# Editing a minibinder against a SnoaL-like protein

The target is a SnoaL-like protein from Glycomyces, possibly just one domain of it.

Target sequence: MHCRKEIAPNPRQAVSYSCFFLNVLTGRKPASEARLFATDEGWAAFARVRRRVPGHFSQVRVRKATLPTATTAEVVAMVENGRSHLAMTFSFTATQHGWRLAHCELLDRTQPRHLL

Starting binder sequence: QADSRRRRATIIPDRGGDYFYVQLLLGDRRFRMFLSRSDLEELLRRLPGVPYHIDNDFEDYEVDV

Structure prediction before any mutation:
Amino acid sequence: MHCRKEIAPNPRQAVSYSCFFLNVLTGRKPASEARLFATDEGWAAFARVRRRVPGHFSQVRVRKATLPTATTAEVVAMVENGRSHLAMTFSFTATQHGWRLAHCELLDRTQPRHLL
Amino acid sequence: QADSRRRRATIIPDRGGDYFYVQLLLGDRRFRMFLSRSDLEELLRRLPGVPYHIDNDFEDYEVDV
Repeated sequence: MHCRKEIAPNPRQAVSYSCFFLNVLTGRKPASEARLFATDEGWAAFARVRRRVPGHFSQVRVRKATLPTATTAEVVAMVENGRSHLAMTFSFTATQHGWRLAHCELLDRTQPRHLL
Repeated sequence: QADSRRRRATIIPDRGGDYFYVQLLLGDRRFRMFLSRSDLEELLRRLPGVPYHIDNDFEDYEVDV
């Protein structure tokens, strides 16, 4: 059988897309450019994160990108702002026009009892 | 029995090793958490028999701030 997938997603692309959205959060890229690369739901989630994110970051790292399915990528970044340690997640979905941000979360520390 | 096998945790430490991103799968439910070491230890203690994997194979790409 010679049928092959022509384009496979890879974690490096997911890292790149995450860095782009992180650069919007830090003010290095205009938000208008990022809107084109998000679904309506992804953009709404990103906008909510933008309002909660501190105005100052001391360190941001994209820590890991994974491909849970052939059409999805998930990225976790770790964020420090001097006093707080936060995680930020980005979920991307493949569309006929390329990858789009489909969801975004800002995670403060969670107490285990709130999960169970 | 096959559907219940989806019980696992993936744990990604931060660079300092003091905080952990955790993705916990329990059946069809998925939880995303960011925990201190002591909270992670408590979570794992409450979930005996749930396999977990500490993923140290990371991209670790720093973003200018």

All structures and binding effects here are predictions, not measurements, and they could be mistaken.

## Step 1: Glu62Ser and Val65Thr

Against the template (the best design so far, here the starting binder), Glu62Ser with Val65Thr keeps predicted affinity near baseline. In the binder's C-terminal tail, position 62 trades a hydrogen bond to target Gln59 for one to Arg61. The more polar Thr65 leaves target Phe57 and Val60 for Thr26, and binder Asp60 loses its backbone pairing with target Val62. The tail's end seems able to resettle at little cost. Neither edit is kept.

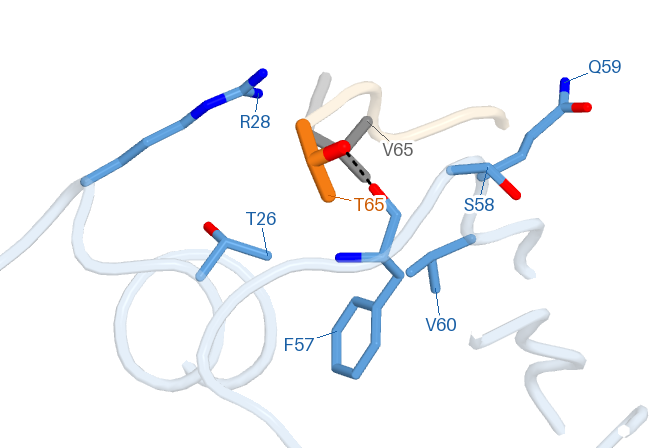
Val65Thr near target Thr26, Phe57 and Val60, with the old side chain gray, the new one orange and target residues blue. Each close-up shows one of several predicted models, with close polar atoms joined by dashes; the text counts only contacts that most of the models share.

## Step 2: Pro13Val and Glu42Asp

Pro13Val with Glu42Asp sends predicted affinity sharply down. In the template, Pro13 in the first strand makes a backbone hydrogen bond to target Arg63, and Glu42 in the helix rests against target Pro112. The variant cannot be placed reliably, so its contacts are unknown. Losing proline's rigidity could matter, as could aspartate's shorter reach and poorer fit in helices. The template stays.

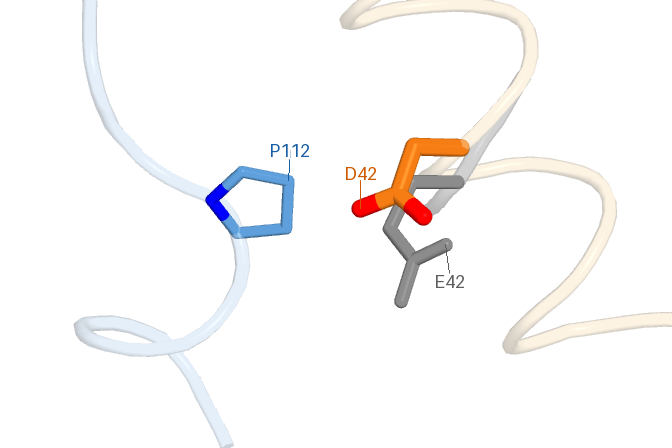
Glu42Asp beside target Pro112, with the variant laid onto the earlier design's pose.

## Step 3: Asp60Tyr

Asp60Tyr probably leaves the binder holding the target about as tightly, going by the prediction. Tyrosine still lies against target Arg61, but the tail loses its salt bridge to Arg63 and backbone bonds to Val62 and Arg63. Binder Asp14 gains a salt bridge to target Arg61, which may compensate. Asp60 stays.

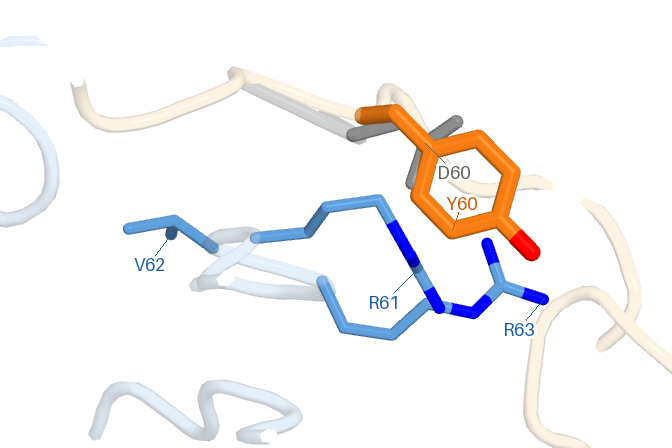
Asp60Tyr with target Arg61, Val62 and Arg63.

## Step 4: Asp39Thr and Asp64Glu

The Asp39Thr and Asp64Glu variant's predicted affinity appears higher than the template's. In the tail, Asp64 only leaned on target Arg28, while the longer glutamate adds a salt bridge. In the helix, position 39 sheds its charge and moves from target Pro112 to Leu115, a reasonable partner for threonine's methyl group. Binder Glu42 also shifts to Leu115, and binder Phe31 reaches target Leu116. Either edit could be responsible, and both enter the template.

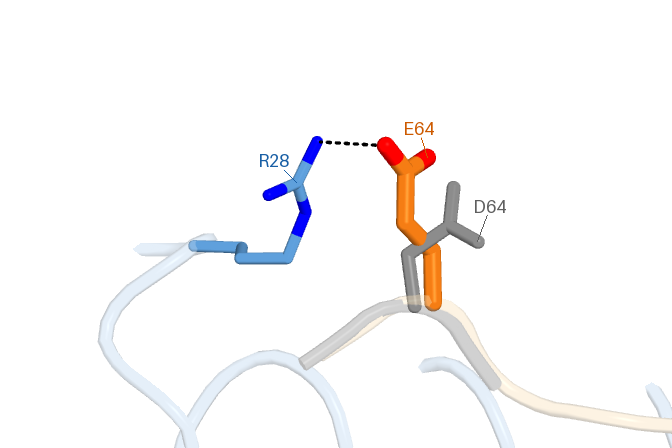
Asp64Glu beside target Arg28.

## Step 5: Phe34Lys and Phe58Met

The Phe34Lys and Phe58Met variant shows greatly reduced binding in the prediction. Phe34, in the third strand, normally sits among target Met78, His85, Leu86 and Ala87 and pairs its backbone with Thr110. Binder Phe58 lies in a loop against target Arg63. No dependable complex emerges for the variant. I suspect the charge placed in Phe34's largely nonpolar site, though the edits are not tested separately. Both are dropped.

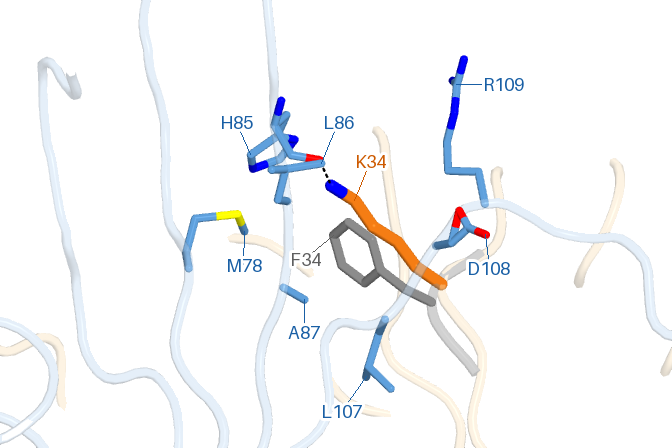
Phe34Lys with target Met78, His85, Leu86, Ala87 and Leu107.

## Step 6: Asp14Asn and Glu59Ile

For Asp14Asn with Glu59Ile, the predicted binding verdict is favorable. Loop residue 14 keeps its backbone hydrogen bond to target Arg63 and moves from Met78 to Glu80, where a neutral amide plausibly avoids repulsion. Ile59 gives up target Val15 and Lys64 for Val62 and adds a hydrogen bond with Arg63. Its branched side chain may suit an extended tail running along that target strand. Binder Arg32 also gains a salt bridge to target Glu105. The pair shares the credit and joins the template.

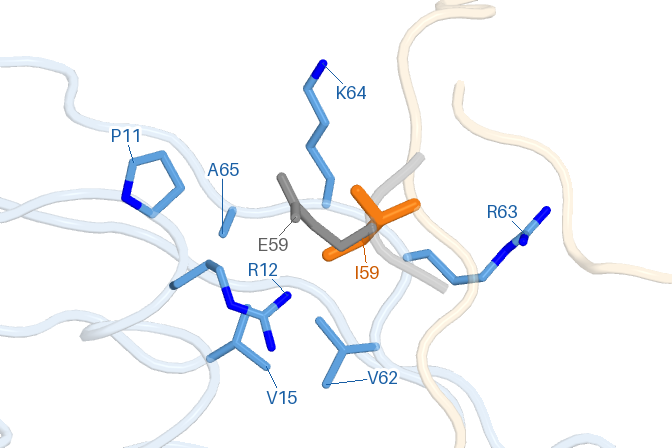
Glu59Ile near target Val15, Val62, Arg63 and Lys64.

## Step 7: Val63Met

With the template as baseline, Val63Met leaves predicted affinity about level. Methionine keeps valine's contacts with target Cys19, Leu22 and Val60, including the backbone pairing, and extends to Asn23. Binder Ile59 meanwhile loses some contact with target Val62 and Arg63. The site seems to accept a longer hydrophobic side chain without rewarding it, and Val63 stays.

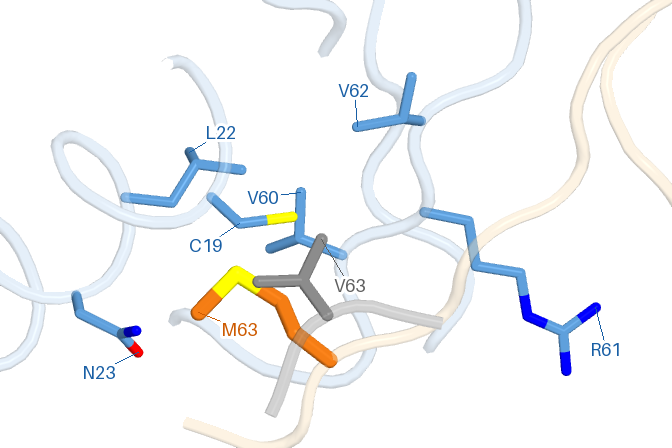
Val63Met among target Cys19, Leu22, Asn23 and Val60.

## Step 8: Arg46Met

Predicted affinity falls steeply with Arg46Met. In the template, this helix arginine rests against target Leu115. Methionine turns up on a different surface, against target Arg63, Val76, Met78 and Ala87, while binder Ile59 loses contacts and binder Asp57 loses its salt bridge to target Lys64. The whole binder appears to have repositioned, so the new hydrophobic contacts may come at the expense of the original fit. Arg46 stays.

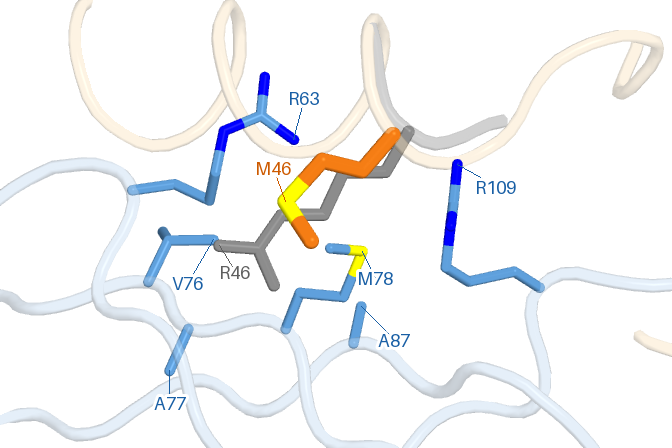
Arg46Met near target Arg63, Val76, Met78 and Ala87, with the old binder laid onto the new pose.

## Step 9: Arg15Leu and Val65Thr

Arg15Leu with Val65Thr likely loosens binding, according to the prediction. Leucine removes a like-charge pairing with target Arg61, but this loop's contacts with target Glu80 disappear, as does binder Asn14's hydrogen bond to target Arg63. Thr65 keeps target Val60, leaves Thr26 and forms a backbone hydrogen bond with Arg28. Val65Thr was tolerated in step 1, which points toward Arg15Leu, although the template and partner edit differed then. Neither is kept.

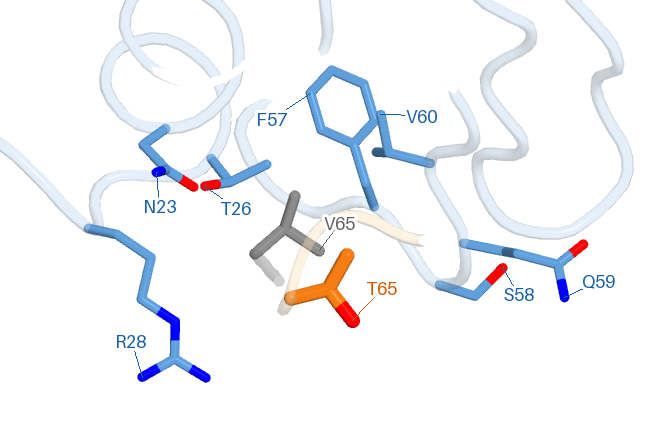
Val65Thr near target Thr26, Arg28, Gln59 and Val60.

## Step 10: Phe58Pro

The Phe58Pro variant seems to have higher predicted affinity than the template. Proline lies against target Arg63, as phenylalanine did. Binder Ile59 now reaches target Lys64 and binder Leu24 reaches target Leu116, while contacts with target Glu80 fade. Proline restricts the backbone, so it may hold the loop in a shape that presents the tail well. This edit goes into the template.

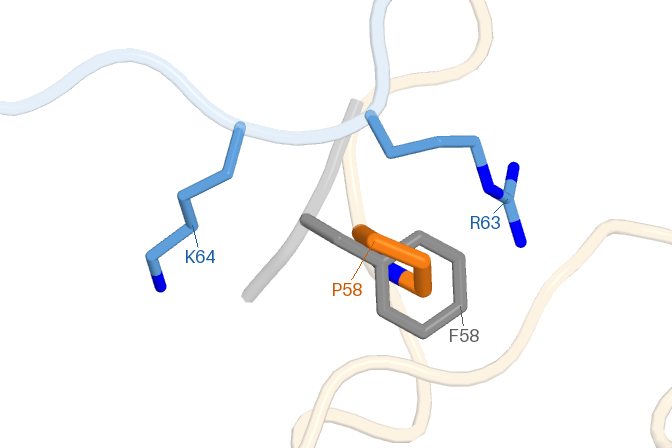
Phe58Pro beside target Arg63 and Lys64.

## Step 11: Leu43Ile and Pro58Val

The Leu43Ile and Pro58Val variant shows reduced predicted binding. Helix residue Leu43 touches both target Leu115 and Leu116, whereas isoleucine reaches only Leu115. Binder Leu24 and Phe31 lose target Leu116 too. Val58 still meets target Arg63 but lacks proline's constraint. A loosened hydrophobic cluster and a more flexible loop are both plausible causes, and the template is unchanged.

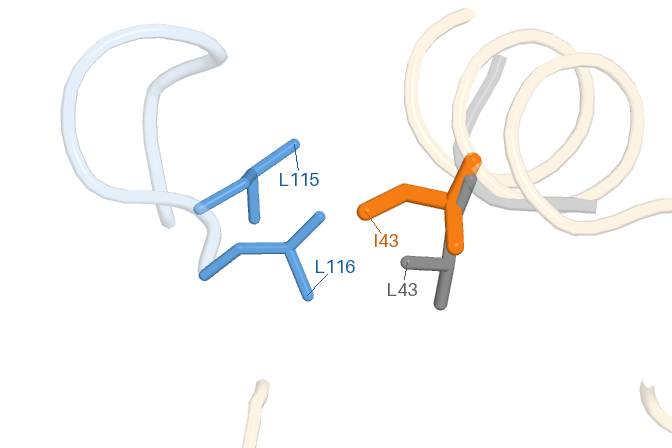
Leu43Ile beside target Leu115 and Leu116.

## Step 12: Tyr21Arg and Leu43Phe

Looking at Tyr21Arg with Leu43Phe, the predicted verdict is strongly unfavorable. Tyr21, in the second strand, covers target Val76, Thr89 and Leu107, a poor setting for a charge. Phenylalanine at 43 might crowd the cluster around target Leu115 and Leu116. The variant yields no trustworthy binding arrangement, so neither explanation can be checked. Both edits are dropped.

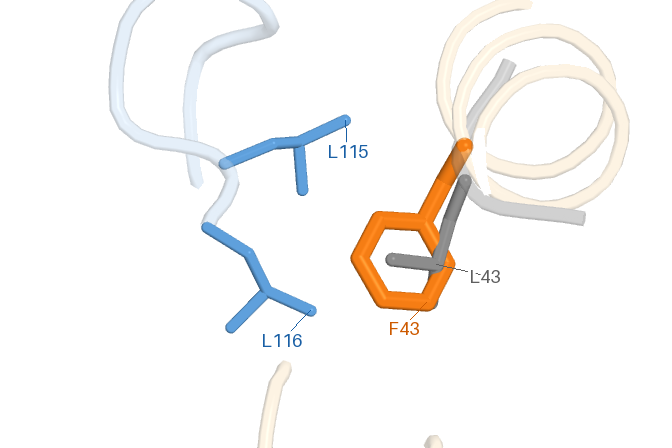
Leu43Phe by target Leu115 and Leu116, with the variant laid onto the earlier design's pose.

## Step 13: Met33Asn and Glu42Ala

Relative to the template, Met33Asn with Glu42Ala lowers predicted affinity. Met33, in the third strand, only grazes target Leu107, Thr110 and Leu115, and asparagine retains just a faint touch of Leu107. Alanine at 42 loses glutamate's contact with target Leu115. Both edits remove carbon from around that leucine, which may explain the decline. Neither is kept.

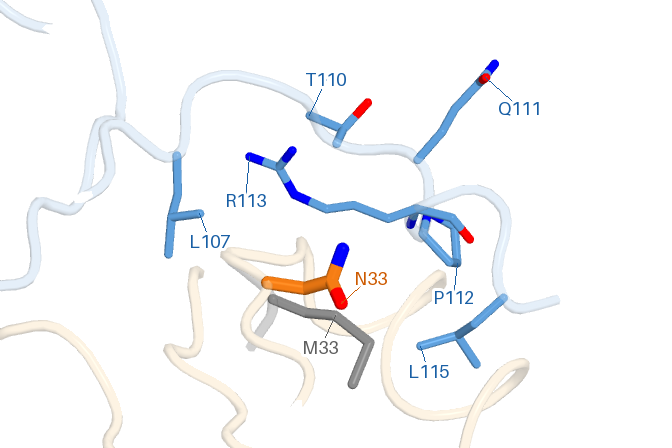
Met33Asn near target Leu107, Thr110 and Leu115.

## Step 14: Leu35Thr and Glu64Tyr

Predicted affinity goes down for Leu35Thr with Glu64Tyr. In the third strand, the smaller threonine weakens position 35's contact with target Thr110. Glu64 by now only brushes target Asn23 and Arg28, and so does tyrosine, so a broken salt bridge is not the explanation. The tail does lose binder Ile59's extra hydrogen bond to target Arg63 and binder Val65's contact with target Val60, which may contribute. The template stays.

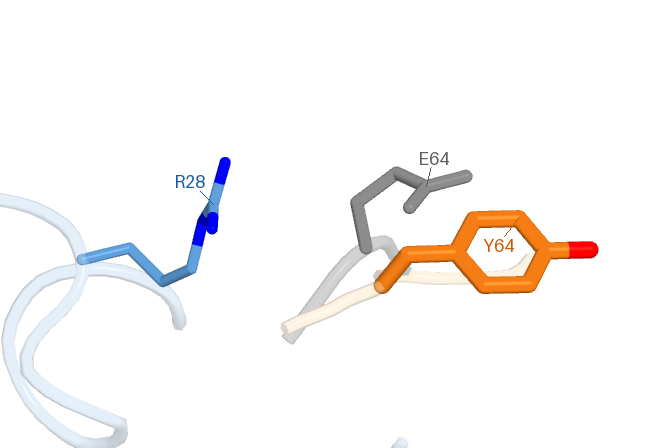
Glu64Tyr beside target Arg28.

## Step 15: Glu62Ala

Glu62Ala probably leaves predicted binding about as tight. In this template, Glu62 forms a salt bridge with target Arg61, while alanine merely skims Val60 and Arg61. The bridge seems to add little, as is common where water competes for the charges. Glu62 is retained.

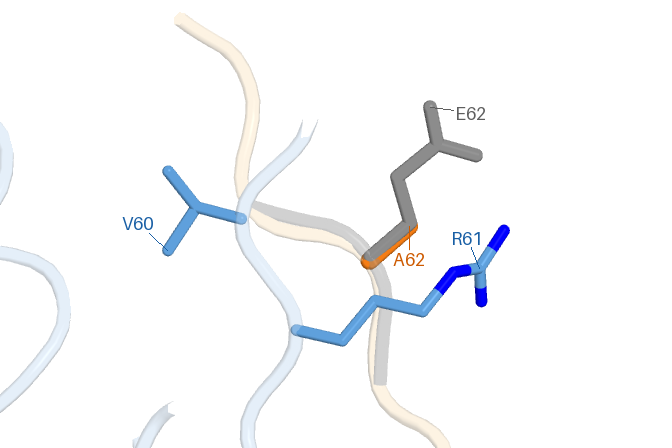
Glu62Ala near target Val60 and Arg61.

## Step 16: Tyr21Phe

The Tyr21Phe variant's predicted affinity looks about the same as the template's. Phenylalanine covers the same target residues, Val76, Thr89 and Leu107, and binder Arg32 gains a hydrogen bond to target Thr89. The ring apparently does the work here, with little need for the hydroxyl. Tyr21 stays.

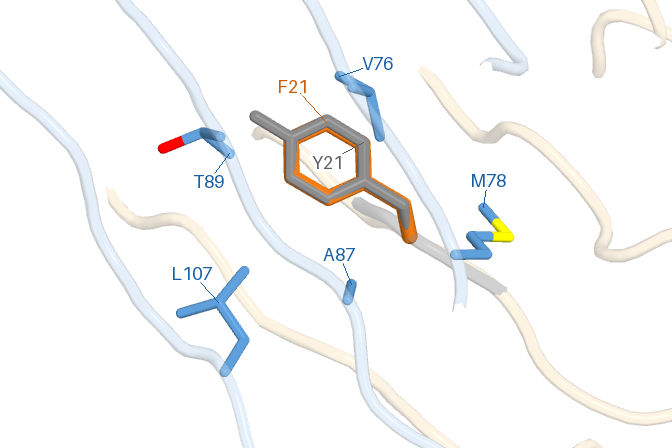
Tyr21Phe against target Val76, Thr89 and Leu107.

## Step 17: Tyr61Leu and Val63Asn

The Tyr61Leu and Val63Asn variant shows weaker binding in the prediction. Leu61 keeps target Val15 but swaps Cys19 for Pro11, and the polar Asn63 keeps Cys19 but loses Leu22 and Val60. The tail's backbone pairings with target Val62 and Val60 vanish as well. This suggests that the original side chains together anchor the tail against the target's strand. Both edits are discarded.

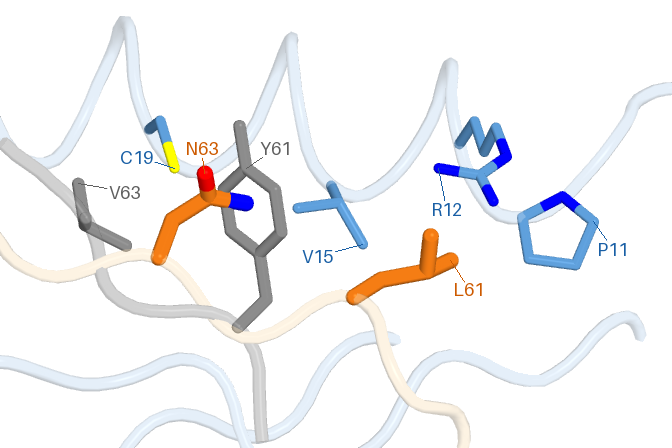
Tyr61Leu and Val63Asn near target Pro11, Val15 and Cys19, with the old binder laid onto the new pose.

## Step 18: Leu35Thr

For Leu35Thr alone, the predicted verdict is neutral. Threonine again makes only light contact with target Thr110, evidently at little cost. That suggests the loss in step 14 comes from Glu64Tyr or from the combination. Leu35 stays.

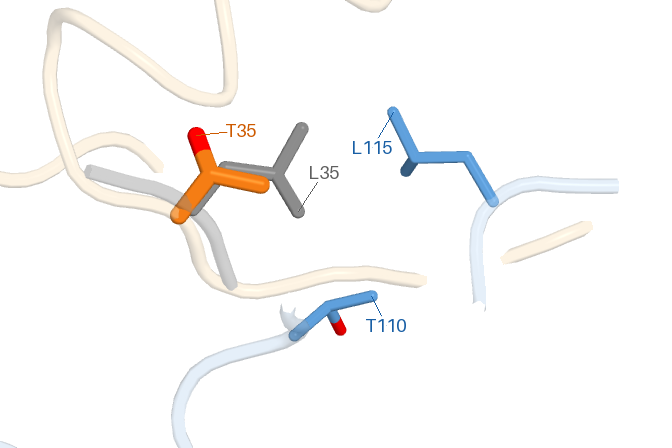
Leu35Thr near target Thr110 and Leu115.

## What the predictions favor

The best design is the template from step 10, carrying Asp14Asn, Asp39Thr, Phe58Pro, Glu59Ile and Asp64Glu. It is predicted to bind far better than the start, with a confidently modelled interface.

Final binder sequence: QADSRRRRATIIPNRGGDYFYVQLLLGDRRFRMFLSRSTLEELLRRLPGVPYHIDNDPIDYEVEV

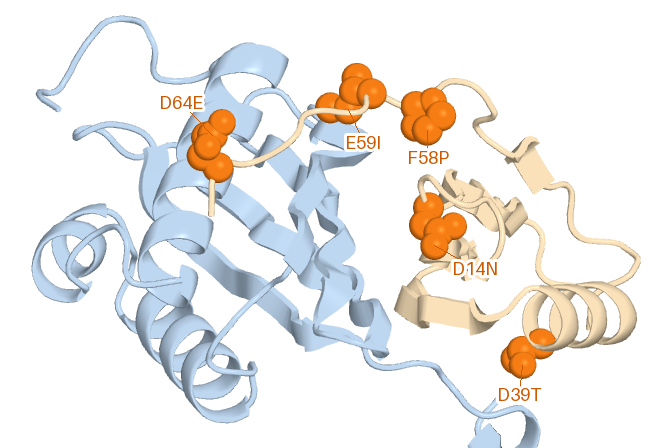
The final complex, with the target pale blue, the binder pale orange and side chains that differ from the start as orange spheres.

The predictions favor an extended binder tail that pairs its backbone with target Val60, Val62 and Arg63. Proline at binder position 58 leads into it, followed by isoleucine at 59, tyrosine at 61 against target Val15 and Cys19, and valine or methionine at 63 against target Leu22. Glutamate at 64 appears preferable, though its salt bridge does not persist.

On the target's sheet, they favor aromatic rings: binder Phe34 by target Met78 and Ala87, and tyrosine or phenylalanine at 21 over target Val76 and Leu107. Target Leu115 and Leu116 call for nonpolar contact, supplied by binder Leu24, Phe31, Thr39 and Leu43 and probably the carbon stems of Glu42 and Arg46.

Binder positions 35, 60 and 62 tolerate the single edits tried, even when a salt bridge is lost. The clearest edit to avoid is Arg46Met. Evidence from paired edits, which is less certain, also argues against charges at 21 or 34, a polar residue at 63, shorter side chains at 42, and replacing Pro13, Arg15 or Leu43.